# Minibinder design against T cell receptor beta variable 27

The target was mammalian T cell receptor beta variable 27.

Target sequence: MGPQLLGYVVLCLLGAGPLEAQVTQNPRYLITVTGKKLTVTCSQNMNHEYMSWYRQDPGLGLRQIYYSMNVEVTDKGDVPEGYKVSRKEKRNFPLILESPSPNQTSLYFCASSL

Starting binder: SSEEEEEEKEEIIKDIQYVVNRLRELEEEKRKNGKLSEEEEEEYEELQEYLMYLLEQAKKLGLVVIIQQ

Predicted starting complex, target first:
Amino acid sequence: MGPQLLGYVVLCLLGAGPLEAQVTQNPRYLITVTGKKLTVTCSQNMNHEYMSWYRQDPGLGLRQIYYSMNVEVTDKGDVPEGYKVSRKEKRNFPLILESPSPNQTSLYFCASSL
Amino acid sequence: SSEEEEEEKEEIIKDIQYVVNRLRELEEEKRKNGKLSEEEEEEYEELQEYLMYLLEQAKKLGLVVIIQQ
């Protein structure tokens, strides 16, 4: 599954999730300029404990930025530099770009699972 | 040259918006009909490749484009 369909791929594509999995999407794409803080939201109503953010770039495949094994717990993934996350609510796992830079131009995926 | 760069940025953003919107239309059509035609599948693949190219060009011009899938 190469670069995925924009705007509807926020549906948890990491494996066969739960029987009735849904990820509530915010705006499916965001365009900004360098330096303007940006928060990308991700919500799920499936009561999943695990949430993760990924980016996909040509020739590099899918790389994990941050993940969260449960509310109030977050850990760095493969490429966390320049990003922050928070998991203050079980449903929400925002990805925060405090000072976006051009190397953060990418396709982003948010996924959840049990 | 600065004016030329700003025009290039505007064109890339416009093309990205078009490609993203068209990809969304094809995704919706697939969801409704269960599949795309062979021609639409080819268009979808070509647009995905073109989007990756546009993102690389945007990056070179100093733009930050976040596409959440």

All structures and binding outcomes described here were predicted computationally, and none was measured.

## The strand and helix 1

Trial 1 made I66L in the binder's strand, and the variant behaved in the prediction as a binder equivalent to the starting design. Isoleucine had paired its backbone with target L30 and rested against target L30, L38 and Y108. In a shifted pose, leucine kept the pairing and the contacts with L38 and Y108, while its side chain traded L30 for L97. One hydrophobic contact probably made up for another. The starting design remained the reference, the best design so far and the base for the next edit.

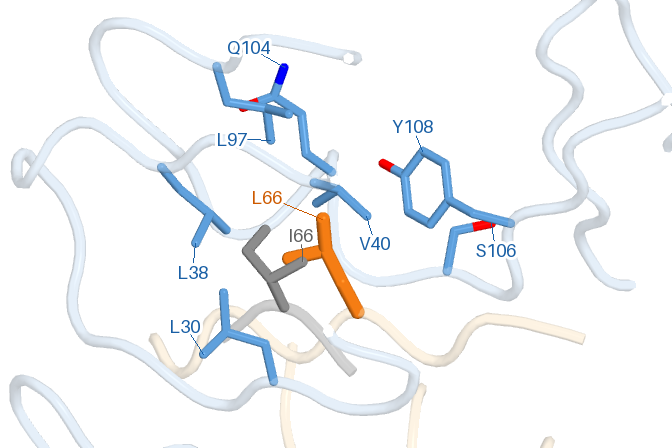
I66L near target L30, L38, L97 and Y108, with the old side chain in gray, the new one in orange and target residues in blue. Each close-up shows one of several predicted models, with close polar atoms joined by dashes; a bond that most other predictions lack is treated as absent in the text.

Trial 2 made Q17L in helix 1, a predicted upgrade to binding. The glutamine had made no steady contact with the target, whereas leucine lay against target Y29. The pose moved, and binder Q68 also came against target R28. A nonpolar side chain suits the face of an aromatic ring, which may explain the gain. Q17L was carried forward.

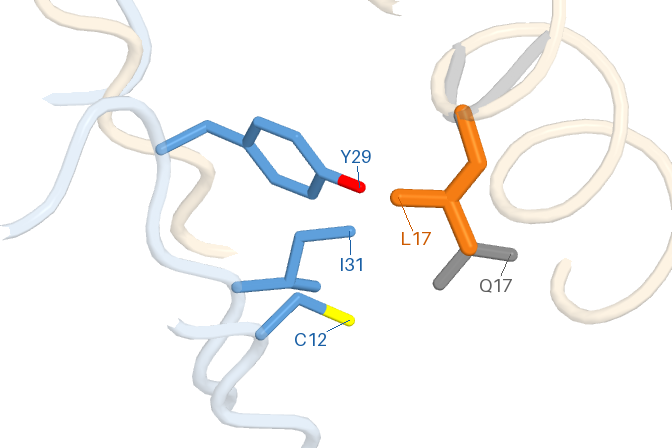
Q17L near target C12, Y29 and I31, with the old binder laid onto the new pose.

Trial 3 made I67V in the strand, after which the binder was expected to grip the target more tightly than the reference did. Valine preserved isoleucine's backbone hydrogen bonds to target S106 and Y108 and its contact with L107, and it added contacts with C12 and L14.

The interface also rearranged. Binder V64 and I66 gave up their backbone pairing with target T32 and L30, and the strand now ran alongside the target's Y8–L14 segment. In helix 1, binder E27 lost a salt bridge to target R28, while binder N21 and R24 reached target P27 and Q25. Valine keeps the β-branching that suits a strand but is a carbon smaller, which may have left room for C12 and L14. The reference became Q17L/I67V.

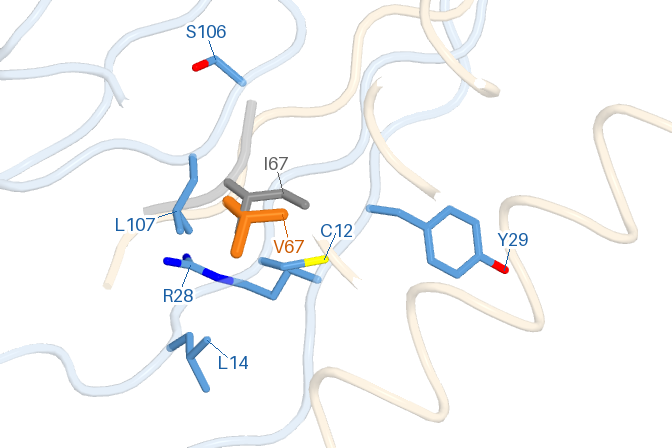
I67V near target C12, L14, S106 and L107.

Trial 4 made I66L on this new reference, and binding was predicted to be poorer. Isoleucine now formed backbone hydrogen bonds with target V10 and C12 and touched L11 and Y108. Leucine kept Y108 and met L38 and L97, as in trial 1, but lost L11 and the backbone pairing. An edit tolerated beside target L30 thus seemed to fit less well beside V10 and C12, so I66 stayed.

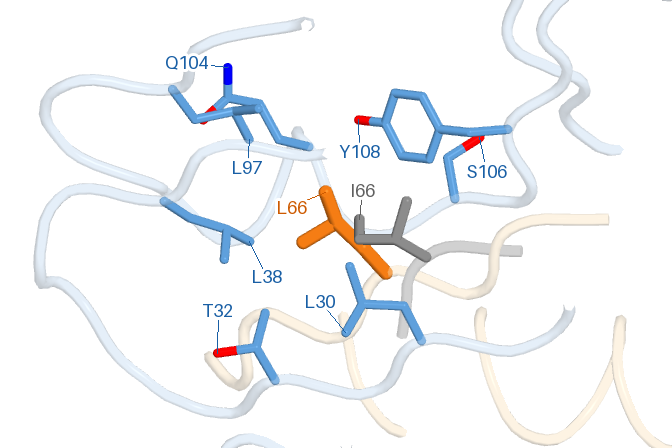
I66L near target L38, L97 and Y108.

## Helix 2 and the loop

Trial 5 made L55P in helix 2, and modelled binding suffered greatly. Leucine had covered target T105, S106 and L107, but the variant could not be placed on the target with confidence. Proline lacks both leucine's reach and the backbone NH that a helix needs, so it may have harmed the contact and the helix together. The edit was dropped.

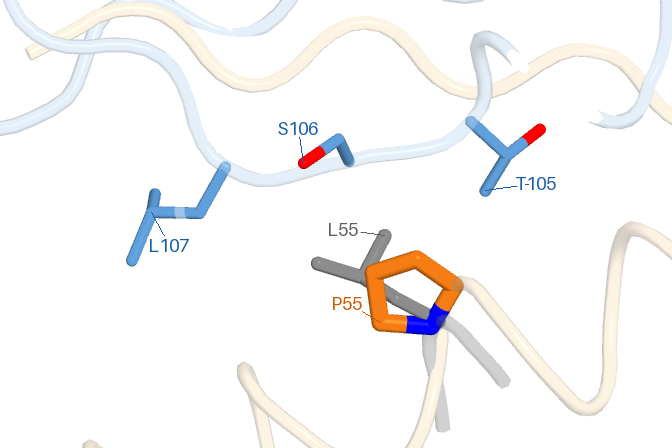
L55P near target T105, S106 and L107, with the variant laid onto the earlier design's pose.

Trial 6 made L63S in the loop leading into the strand, and the binder was predicted to hold the target much less firmly. Serine retained the backbone hydrogen bond to target T105 but lost leucine's contact with target Y8. The pose shifted, and binder L17 and R24 lost contacts as well. A small polar side chain cannot cover a tyrosine ring as leucine does, and that cover may have helped hold the Y8–L14 segment in place. L63 was kept.

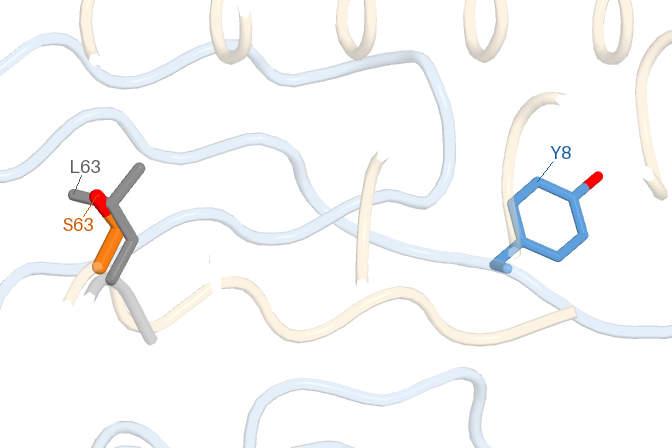
L63S near target Y8.

## Hydrophobic positions in the strand and helix 2

Trial 7 made V67L in the strand, and the variant behaved as a severely compromised binder in the model. Leucine still paired with target S106 and Y108 and touched L107, but it exchanged C12 and L14 for Y29. Binder V64 returned to pairing with target T32, and binder L63 left target Y8, so the interface slid back toward its starting arrangement. Valine outperformed both isoleucine and leucine here, which suggested that size mattered for fitting against C12 and L14. V67 stayed.

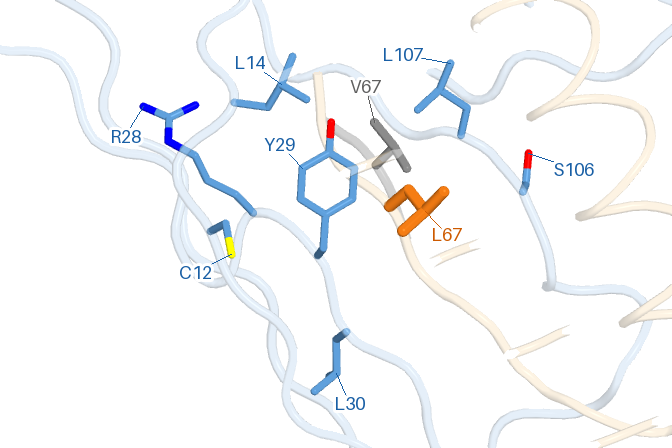
V67L near target C12, L14, Y29 and L107.

Trial 8 made L51F in helix 2, a large downgrade to predicted binding. Leucine had only grazed target L14 and L107, yet phenylalanine left the binder with no reliable placement. Such faint contacts did not explain so large a loss. The ring may have crowded the binder's own core or the nearby target surface. The edit was discarded.

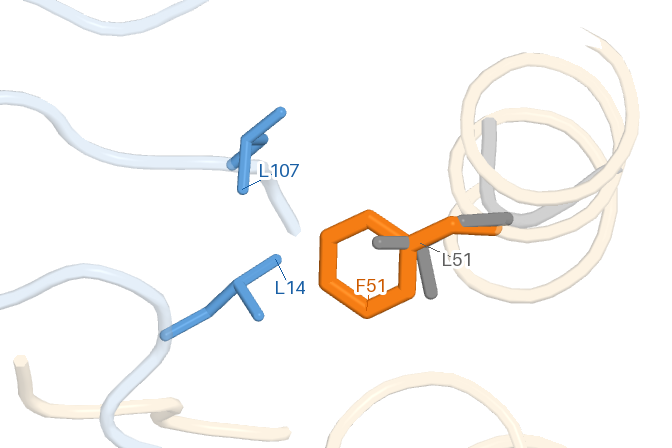
L51F near target L14 and L107, with the variant laid onto the earlier design's pose.

Trial 9 made L55T in helix 2, and the binder was expected to grip the target far more loosely than the reference did. As with proline, no dependable complex emerged to replace the one in which leucine lay across target T105–L107. Threonine has a backbone NH, but it is short, polar and a poor helix former. Both variants pointed to a need for a longer, helix-friendly hydrophobic residue, and L55 was retained.

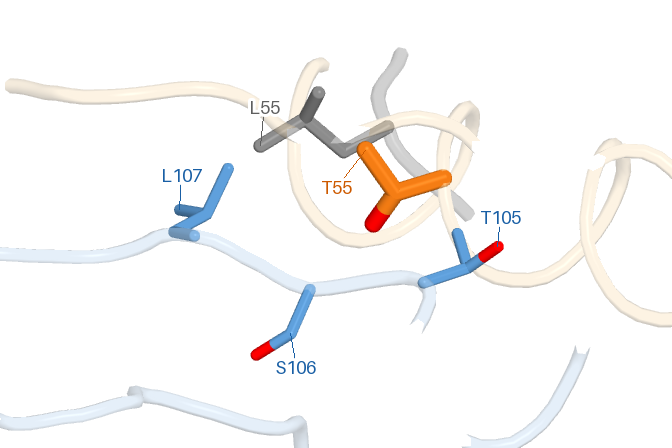
L55T near target T105, S106 and L107.

Trial 10 made V64W at the start of the strand, and computed binding was much poorer. Valine had paired with the backbone of target Y8 and V10 while nestling among V9, P100, S101 and P102. With tryptophan, the binder's position became uncertain. The indole was probably too large for a site hemmed in by a strand and a proline-containing loop. V64 was kept.

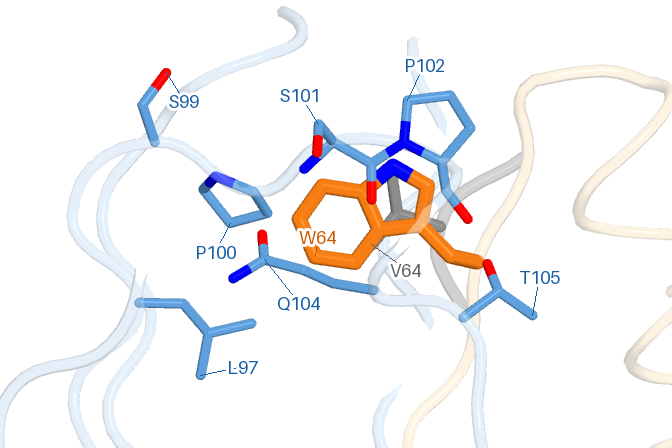
V64W near target P100, S101 and P102, with the variant laid onto the earlier design's pose.

Trial 11 made L51S in helix 2, and predicted binding suffered heavily. No trustworthy pose was found, and again leucine's light touch on target L14 and L107 could not account for that. Since a larger aromatic and a smaller polar residue both fared badly, L51 may have served as a closely fitted support within the binder. It stayed.

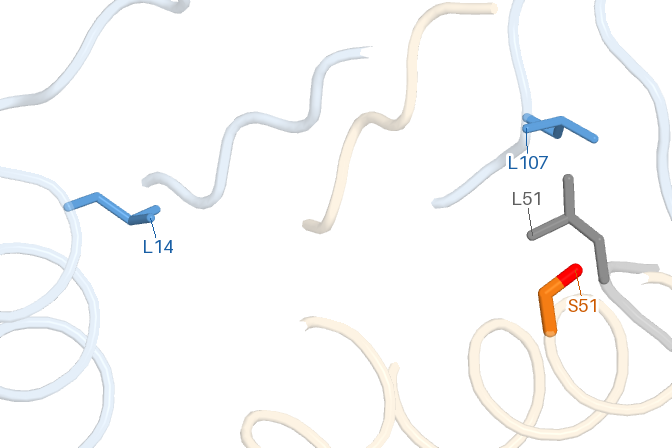
L51S near target L14 and L107.

## The loop, the strand's C-terminal end and helix 2

Trial 12 made G62L in the loop, and the modelled binder held the target far less firmly. Glycine had just brushed target P102, and leucine made fuller contact with it. However, the pose shifted: binder L63 lost target Y8, and binder V64 and I66 reverted to pairing with target T32 and L30. Glycine can adopt backbone angles that strain other residues, and the turn from helix 2 into the strand may have needed them. The edit was not kept.

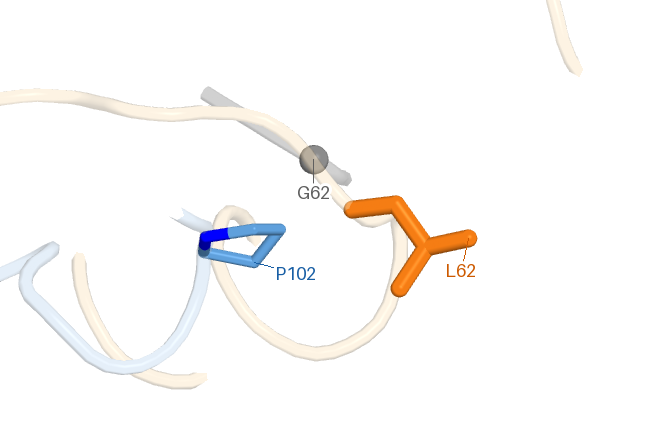
G62L near target P102.

Trial 13 made Q68D near the end of the strand, giving a variant predicted to be a badly compromised binder. Glutamine had paired with the backbone of target C12 and L14, touched L13 and W53, and hydrogen-bonded to the backbone of T41. In a shifted pose, aspartate paired with target R28 instead and lay against R28, V40 and W53. A charged group is costly to bury among nonpolar residues, and the nearby arginine apparently did not compensate. The reference was unchanged.

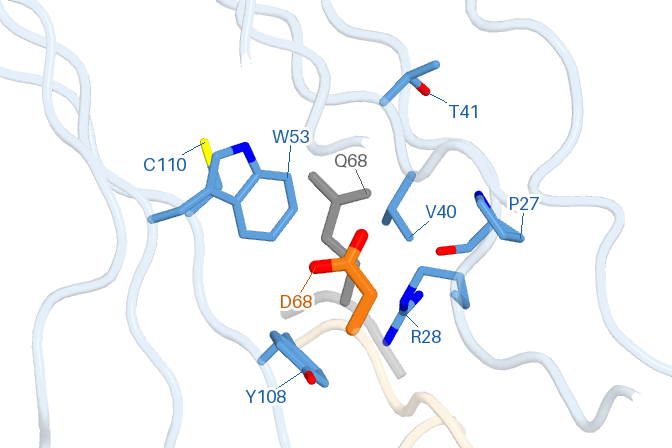
Q68D near target R28, V40, T41 and W53.

Trial 14 made L55Y in helix 2, a downgrade to computed binding, though milder than proline or threonine. Tyrosine kept leucine's contacts with target T105 and S106 but exchanged L107 for P58. The pose moved, and binder M52 lost its contacts with target Q56 and D57. The ring probably supplied enough nonpolar surface to sustain a complex while fitting less neatly than leucine. L55 remained.

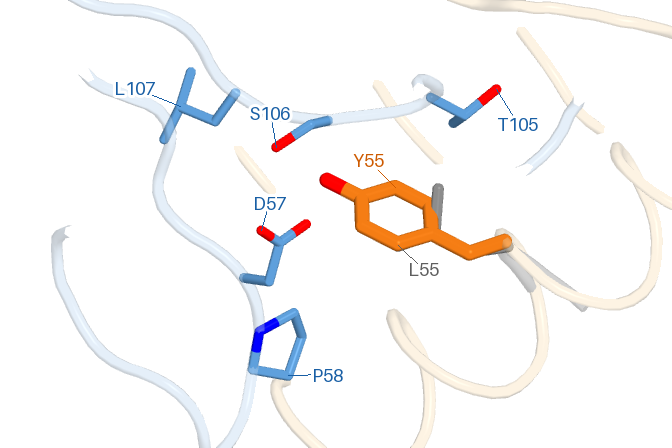
L55Y near target P58, T105, S106 and L107, with the old binder laid onto the new pose.

Trial 15 made Q68V in the strand, after which the binder was expected to grip the target more tightly than the reference did. Valine kept the pairing with target C12 and L14 and the contacts with L13 and W53. It gave up glutamine's hydrogen bond to T41 and gained contact with V40. Together with the aspartate result, this suggested that the site preferred a nonpolar, strand-forming residue. Binder N21 and R24 lost their contacts with target P27, L13 and Q25, so those appeared dispensable. Q68V joined the reference.

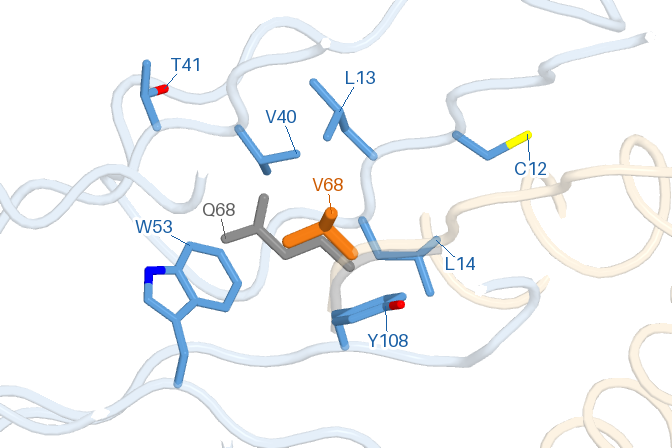
Q68V near target L13, V40, T41 and W53.

Trial 16 made G62V in the loop, and binding was predicted to be much poorer. Like leucine, valine pressed against target P102 where glycine had scarcely reached it. Binder I13 and M52 also gained contacts, with target V10 and L107 respectively, so the contacts did not explain the decline. Strain in the turn would fit both substitutions at this position. G62 was retained.

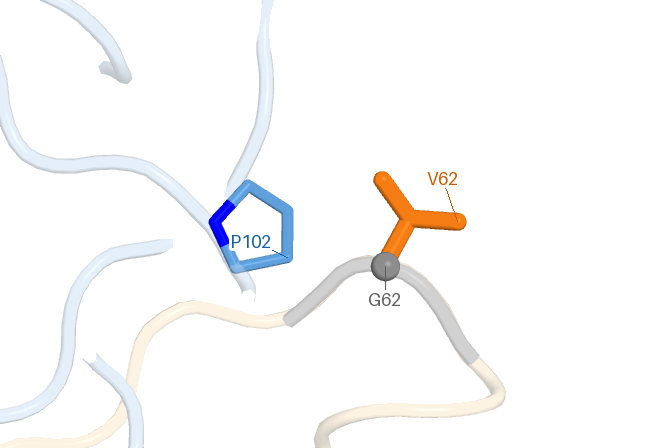
G62V near target P102.

## The resulting complex

The best design overall was Q17L/I67V/Q68V. It had a confidently modelled interface and was predicted to bind far better than the starting design.

Final binder: SSEEEEEEKEEIIKDILYVVNRLRELEEEKRKNGKLSEEEEEEYEELQEYLMYLLEQAKKLGLVVIVVQ

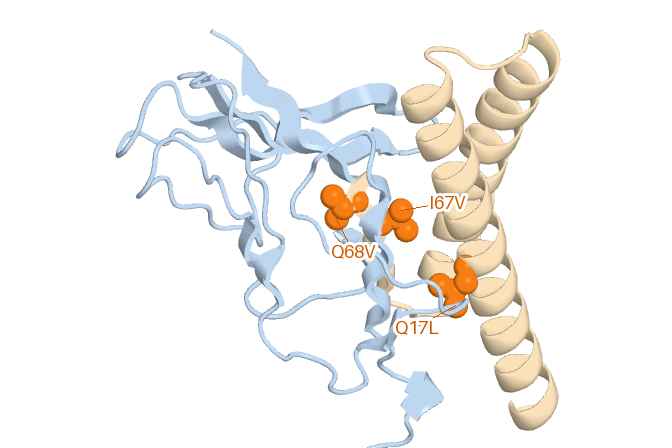
The whole final complex, with the target in pale blue, the binder in pale orange and the side chains that differ from the start as orange spheres.

## What the target wants from a binder

The predictions favored a binder strand whose backbone paired with target Y8–L14 on one side and S106–Y108 on the other. Compact, β-branched hydrophobic residues suited it: V64 by the target's P100–P102 loop, I66 against L11 and Y108, V67 against C12, L14 and L107, and V68 against L13, V40 and W53. The models disfavored tryptophan at binder position 64, leucine at 66 or 67 in this arrangement, and aspartate at 68.

Around the strand, they favored leucine at binder position 55 over target T105–L107, leucine at 63 against target Y8, and leucine at 51 despite its slight contact. Leucine at 17 helped when introduced, although it was no longer a clear contact in the final complex. The changes to avoid were short or polar residues at 51, 55 and 63, aromatic rings at 51 and 55, and proline at 55. Position 62 did best as glycine, even though larger side chains made more contact with the target.